Interviewer: What is the target?

Designer: A SnoaL-like domain-containing protein from Actinomycetes, possibly just one domain of it. The nanobody binds, in the model, a site of helices, a short stretch of strand and an adjoining loop. All structures and binding effects here are computed, not measured.

Interviewer: The target sequence is: MYHAIIRARVRSLWRRIGTGDYRAAVATAAPDLRFRFAGDTPLGAELVGRDGFEEWFRALYQRFPGIRLTAREVLVRGWPWRTTVVVRLDVAATLADGTPYRNEAVQWITLRWGRMTADEVLEDTKALDEACRRQDAAVAAATA

The starting nanobody, numbered sequentially rather than by an antibody scheme, is: EVQLVESGGGLVQAGGSLRLSCVASGITIEDDYMAWYRQPPGNERDWVATISKYFIRYADSVKGRFTVSRDNAKNTLYLQMNSLEPEDTATYYCWDNANLIWGQGTLVTVSS

Structure prediction before any mutation:
């Protein structure tokens, strides 16, 4: 019962985020959320706090307008006082130069009493870095 | 008109230091998610460092040698570059994510 409820809520959250409503993710964050986005890339992050998490998400959508994030699989373990959630995500965008970007990510979440206290994301960092370079270059050319 | 103007580039010997400036006009950059990039001759632009209101991050190749900062009173973003190596030779650009604009670039040449 509990795990199925959490899976359903996580899938519902990702459907909202997938339409650009990233504030829904911020609403689940604890004030002391530890957030890490892995990689030696422009989107890499390691921070504490809800406000920095919101800023990171805003920057993501500003860099990649129309980016789609789709939850493919959600695994849930534990109890309400400490729940582990693992999400497999598909990532897709059309870059400003018209070319496609695709990636796969794994999100490792800790929930405590319904609030996200930790969020760690791993993905193909080479693909991300190349996409960031192409996107930033295309935006620079368009604004010149 | 909104623009970012980099300065402070030049020729420096390996092991030396430079401080780059990025002055914004037409916008206020306080708290903006901003970054430094560099473009080595004949190569693509590489990310160097990010600064936001909440965190600072550096590319592994510059960590420990470069420091990003900003002076809100002067509406200026800085990049302090220490222990420079010939591989750091590039045109350096600042980027403001909130306004989606680049500066014109400033050339840094590090001689051996």

How do they meet?

Designer: The nanobody's CDR1 and CDR2 lie against the target helix bearing Glu55, and CDR2 also reaches the strand at Ala45 and Leu47. Its framework touches the target's Asp40 loop, Arg133 and Asp136, while CDR3 meets the target's Gln62 and Val139.

Interviewer: What does Trp95Arg do in CDR3?

Designer: It ranks far lower than the start, with no reliable pose predicted. The tryptophan rests against the target's Val139, and a flexible, charged arginine probably makes a poor substitute beside that nonpolar side chain.

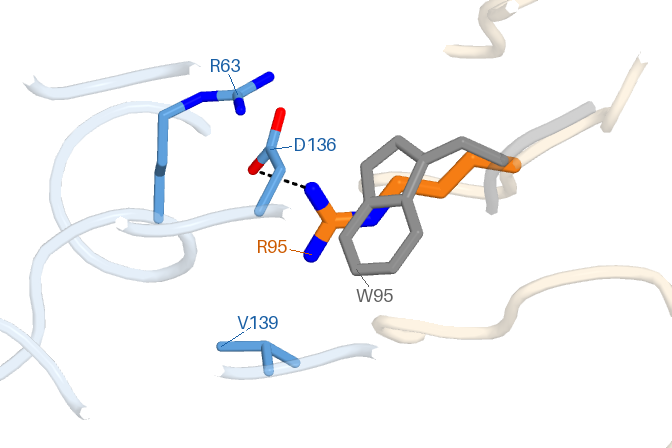
Trp95Arg near the target's Arg63, Asp136 and Val139, with the old side chain gray, the new one orange and target residues blue. Each close-up shows one of several predicted models, with close polar atoms joined by dashes; the text follows the consensus of the predictions, so the two can differ.

Interviewer: And Ser52Lys/Tyr54Lys in CDR2?

Designer: This mutant comes out far behind in the prediction and has no dependable placement. Ser52 hydrogen-bonds to the target's Glu55, and Tyr54 lies across its Asp51, Gly52 and Glu55. Lysines might seem suited to those acids, but shape may matter more than charge here.

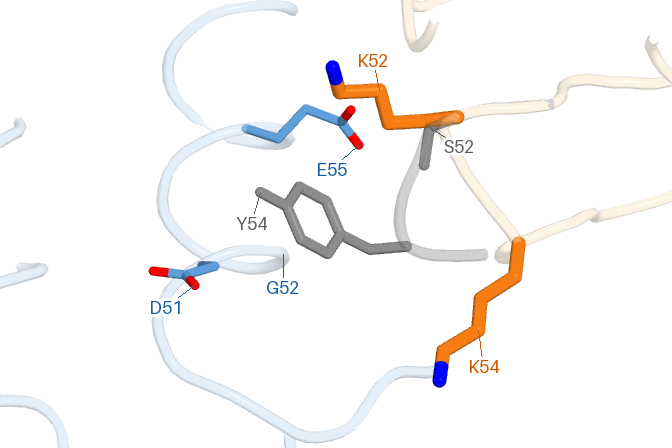
Ser52Lys/Tyr54Lys laid onto the earlier pose, beside the target's Asp51, Gly52 and Glu55.

Interviewer: What about Asn99Arg in CDR3?

Designer: Predicted binding is improved, making this the best design so far. The contacts don't explain it: neither side chain steadily touches the target, and the nanobody's Lys53 loses a backbone hydrogen bond to the target's Glu55.

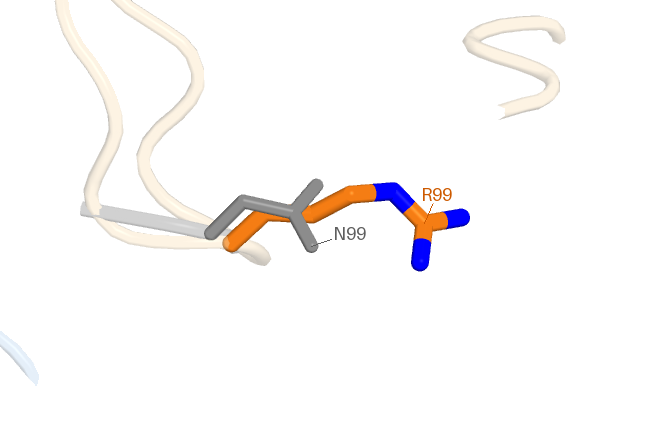
Asn99Arg, with no target residue close enough to draw.

Interviewer: How does Leu100Tyr fare on top of that?

Designer: It is predicted to stabilize the complex greatly, and it carries forward. Leucine only grazes the target, whereas tyrosine packs against the target's Arg63 and Val139 and hydrogen-bonds to Asp136. A ring tipped with a hydroxyl seems to suit this mixed patch, even though the nanobody's Tyr37 gives up its own bond to Asp136.

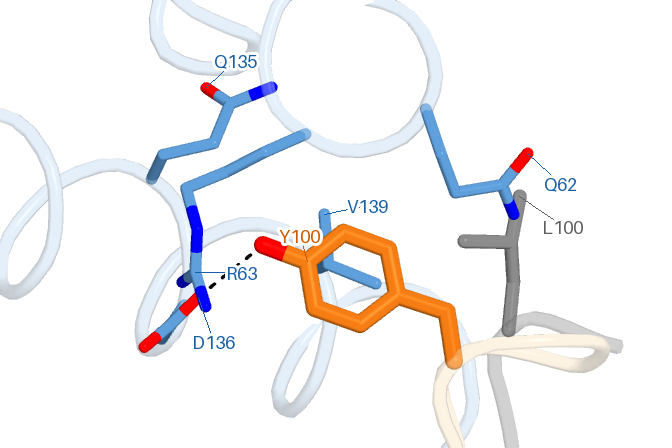
Leu100Tyr among the target's Gln62, Arg63, Gln135, Asp136 and Val139.

Interviewer: What happens with Thr28Asn/Tyr33Trp in CDR1?

Designer: The pair ranks higher, and both swaps stay. Position 28 has no steady contact either way. Trp33 keeps the tyrosine's packing on the target's Glu55 and Ala59 and adds Trp56, while the nanobody's Trp95 gains contact with the target's Arg63. The broader ring is a plausible cause, though this mutant doesn't isolate it.

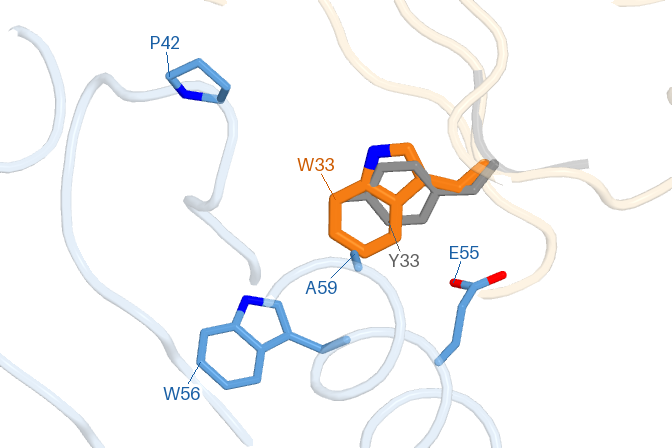
Tyr33Trp beside the target's Pro42, Glu55, Trp56 and Ala59.

Interviewer: And Phe55His/Ala59Pro/Arg99Tyr?

Designer: Predicted binding is sharply reduced. In the nanobody, His55 still touches the target's Leu47 but loses Ala45, Pro59 skims the target's Asp40 just as alanine does, and Tyr99 has no steady partner. Lost nonpolar packing or proline's backbone constraint could be responsible, but the swaps can't be separated.

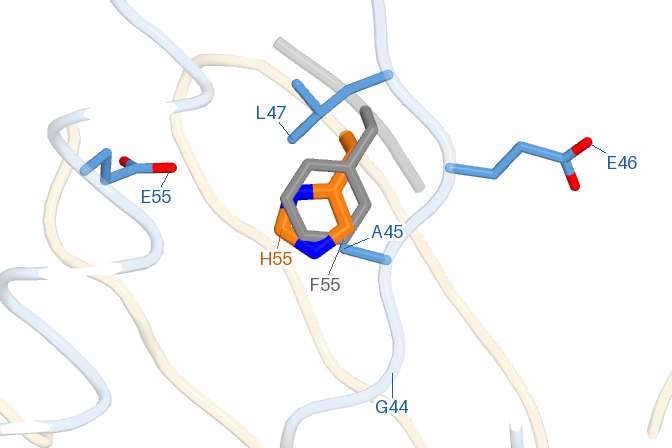
Phe55His near the target's Gly44, Ala45, Glu46, Leu47 and Glu55.

Interviewer: What of Arg57Lys/Tyr58Leu/Ala59Leu in CDR2?

Designer: That comes out ahead in the prediction and becomes the best design so far. Arg57 hydrogen-bonds to the target's backbone at Gly39 and Gly44; Lys57 instead forms a salt bridge with Asp40, still packing against Gly44 and Ala45. Leu59 now leans on that aspartate, while position 58 remains peripheral. The framework's Glu44 also gains a salt bridge to the target's Arg133. Better charge pairing may help, but the credit is shared.

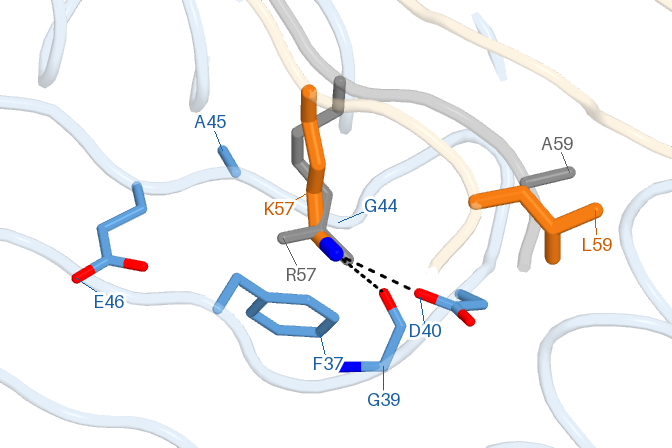
Arg57Lys and Ala59Leu by the target's Phe37, Gly39, Asp40, Gly44, Ala45 and Glu46.

Interviewer: How about Phe55Gly?

Designer: It is predicted to destabilize the complex severely, and no convincing pose emerges. Glycine removes the ring covering the target's Ala45 and Leu47 and makes the backbone more flexible. That nonpolar patch probably serves as an anchor.

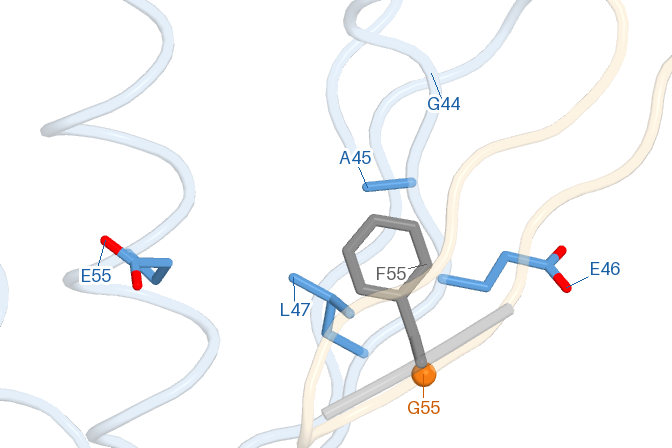
Phe55Gly near the target's Gly44, Ala45, Glu46, Leu47 and Glu55.

Interviewer: And Trp33Val?

Designer: The mutant ranks lower. Valine retains contact with the target's Glu55 but loses Trp56 and Ala59. With only this swap made, the result suggests that a large ring's reach across the helix is useful.

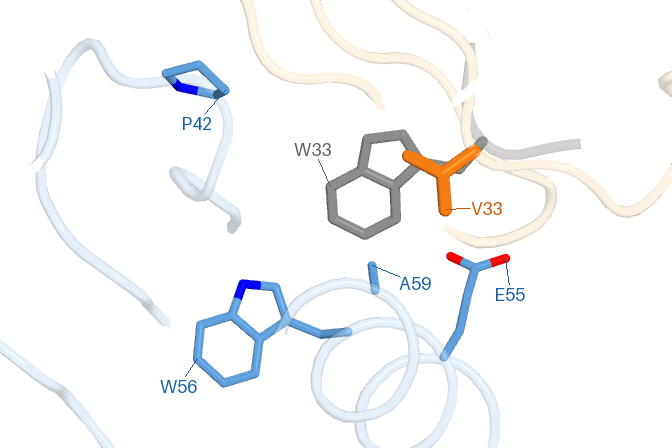
Trp33Val beside the target's Pro42, Glu55, Trp56 and Ala59.

Interviewer: What does Phe55Leu/Tyr100Phe give?

Designer: Reduced predicted binding. Leu55 merely brushes the strand that phenylalanine packs against. Phe100 contacts the target's Gln62 and Val139, but without a hydroxyl it loses the hydrogen bond to Asp136. The nanobody's Tyr37 regains a bond there, apparently without making up the difference. Either swap could account for the decline.

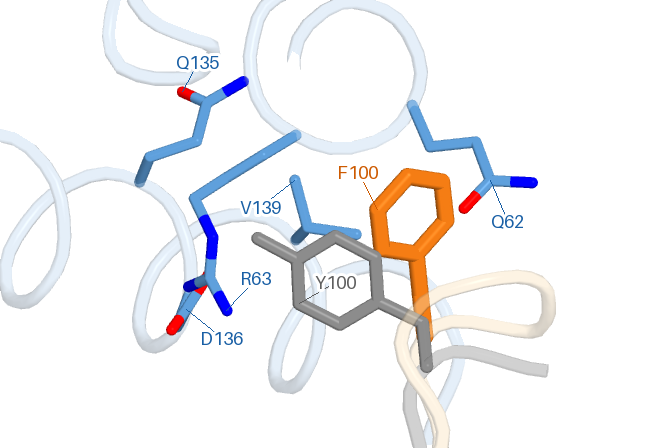
Tyr100Phe among the target's Gln62, Arg63, Gln135, Asp136 and Val139.

Interviewer: And Tyr54Trp/Phe55Trp/Tyr100Val?

Designer: In the prediction it falls far behind. Trp54 touches the same residues as tyrosine, and Trp55 extends its packing to the target's Gly52, Glu55 and Trp56. However, the nanobody's Trp33 loses contact with Glu55, perhaps through crowding, and Val100 hardly reaches the target and cannot bond to Asp136. Broader contact at one position doesn't guarantee a better interface.

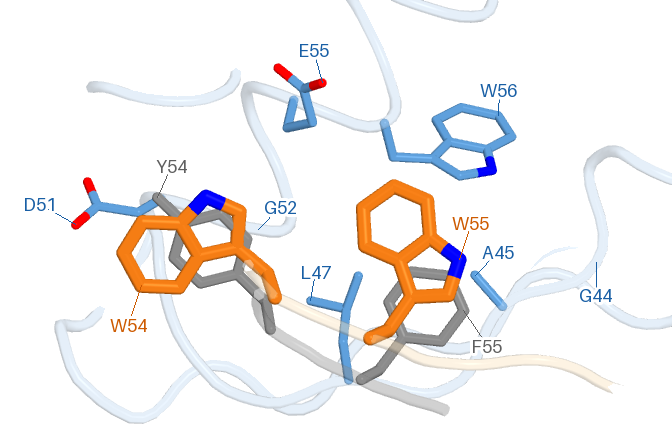
Tyr54Trp and Phe55Trp by the target's Gly44, Ala45, Leu47, Asp51, Gly52, Glu55 and Trp56.

Interviewer: What about Leu58Val/Leu59Phe/Asn97Ser?

Designer: Predicted binding is essentially unchanged, so the best design so far stands. Val58 has no steady contact, and Phe59 adds the target's Thr41 to Asp40. Ser97 hydrogen-bonds to the target's Gln62 but lacks asparagine's packing on Ala59. In the framework, Arg45 gains a salt bridge to the target's Asp136 while Tyr37 loses its bond to Arg63. Gains and losses may simply cancel.

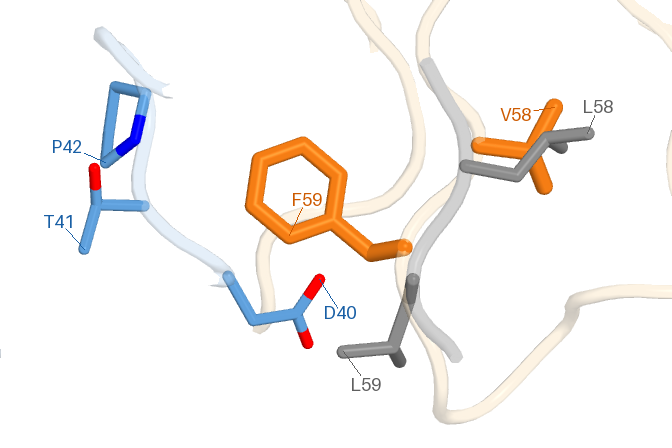
Leu58Val and Leu59Phe beside the target's Asp40, Thr41 and Pro42.

Interviewer: How does Phe55His/Leu59Val/Tyr100Leu compare?

Designer: It ranks lower. His55 hydrogen-bonds to the backbone of the target's Gly44 and touches Ala45, but leaves Leu47. Val59 scarcely meets the target's Asp40, and Lys57 loses its salt bridge there. Leu100 gives up the bond to the target's Asp136. Several contacts slip together, so no single swap takes the blame.

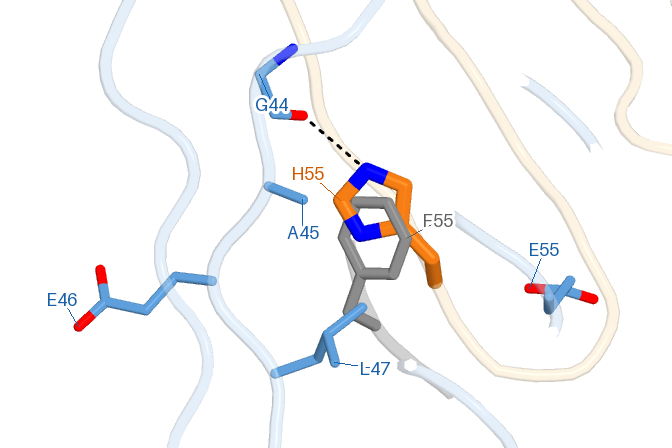
Phe55His near the target's Gly44, Ala45, Glu46, Leu47 and Glu55.

Interviewer: And Trp33Tyr/Asn97Gln?

Designer: These are predicted to destabilize the complex. Tyr33 keeps the target's Glu55 and Ala59 but misses Trp56. Gln97 hydrogen-bonds to the backbone of the target's Ala59, replacing asparagine's bond with Gln62. Losing Trp56 echoes the valine mutant, although the glutamine may contribute too.

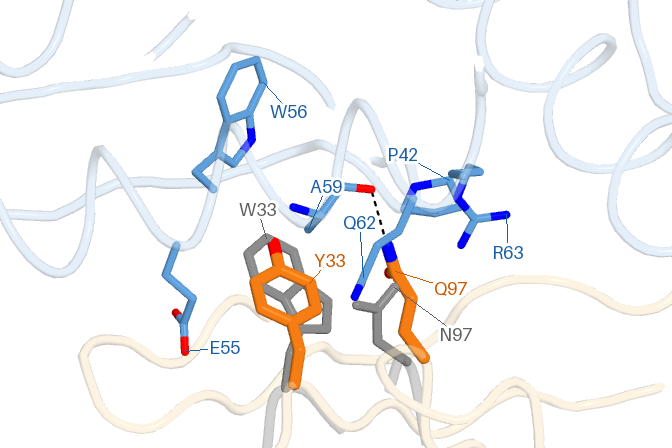
Trp33Tyr/Asn97Gln by the target's Pro42, Glu55, Trp56, Ala59, Gln62 and Arg63.

Interviewer: What does Ser52Arg do?

Designer: It ranks far lower, and the model finds no trustworthy pose. Serine's short side chain hydrogen-bonds to the target's Glu55. Arginine offers the complementary charge but probably lacks room, which would also fit the earlier mutant carrying lysine here.

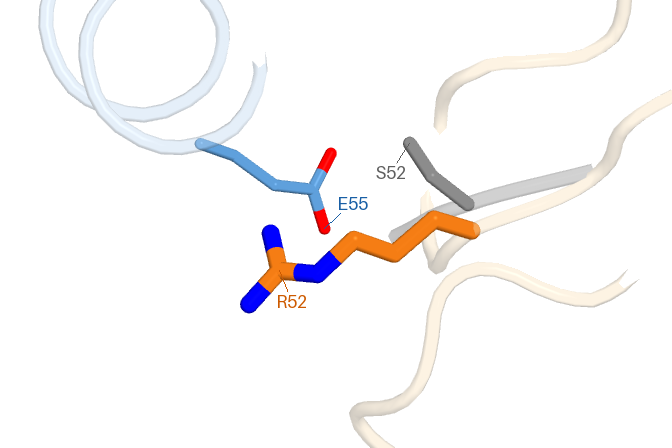
Ser52Arg laid onto the earlier pose, beside the target's Glu55.

Interviewer: Which design is best overall?

Designer: The one combining Thr28Asn/Tyr33Trp/Arg57Lys/Tyr58Leu/Ala59Leu/Asn99Arg/Leu100Tyr. It ranks far higher than the start, with a confidently predicted interface. Its sequence is: EVQLVESGGGLVQAGGSLRLSCVASGINIEDDWMAWYRQPPGNERDWVATISKYFIKLLDSVKGRFTVSRDNAKNTLYLQMNSLEPEDTATYYCWDNARYIWGQGTLVTVSS

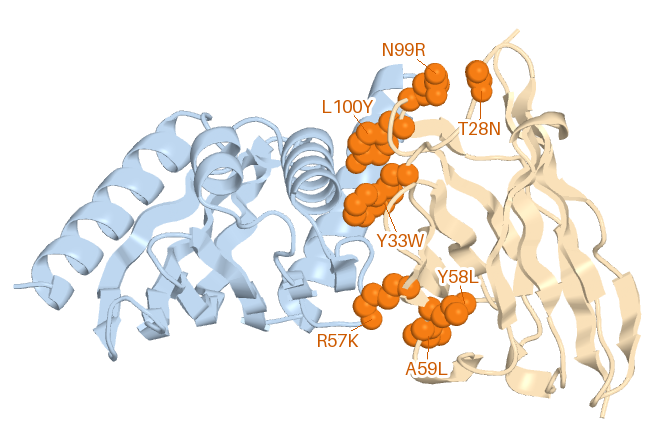
The final complex, with the target pale blue, the nanobody pale orange and side chains that differ from the start as orange spheres.

Interviewer: So what does this target want from a binder?

Designer: The predictions favor well-fitted aromatic side chains: Trp33 against the target's Glu55, Trp56 and Ala59, Phe55 over its Ala45 and Leu47, Trp95 by its Arg63, and Tyr100 packing on its Val139 while hydrogen-bonding to Asp136. At position 52 they favor a small hydrogen-bonding residue facing the target's Glu55, with Tyr54 alongside.

Salt bridges from Lys57 to the target's Asp40, and from the framework's Glu44 and Asp46 to its Arg133, support the modelled interface, though none is tested alone. Arg99 is favored for no evident reason, and positions 58 and 59 appear to allow some variation.

The predictions argue against long, positively charged side chains at 52 or 95, shrinking the rings at 33 or 55, and giving up the tyrosine at 100. Even beside an acidic target residue, an opposite charge seems useful only where it fits.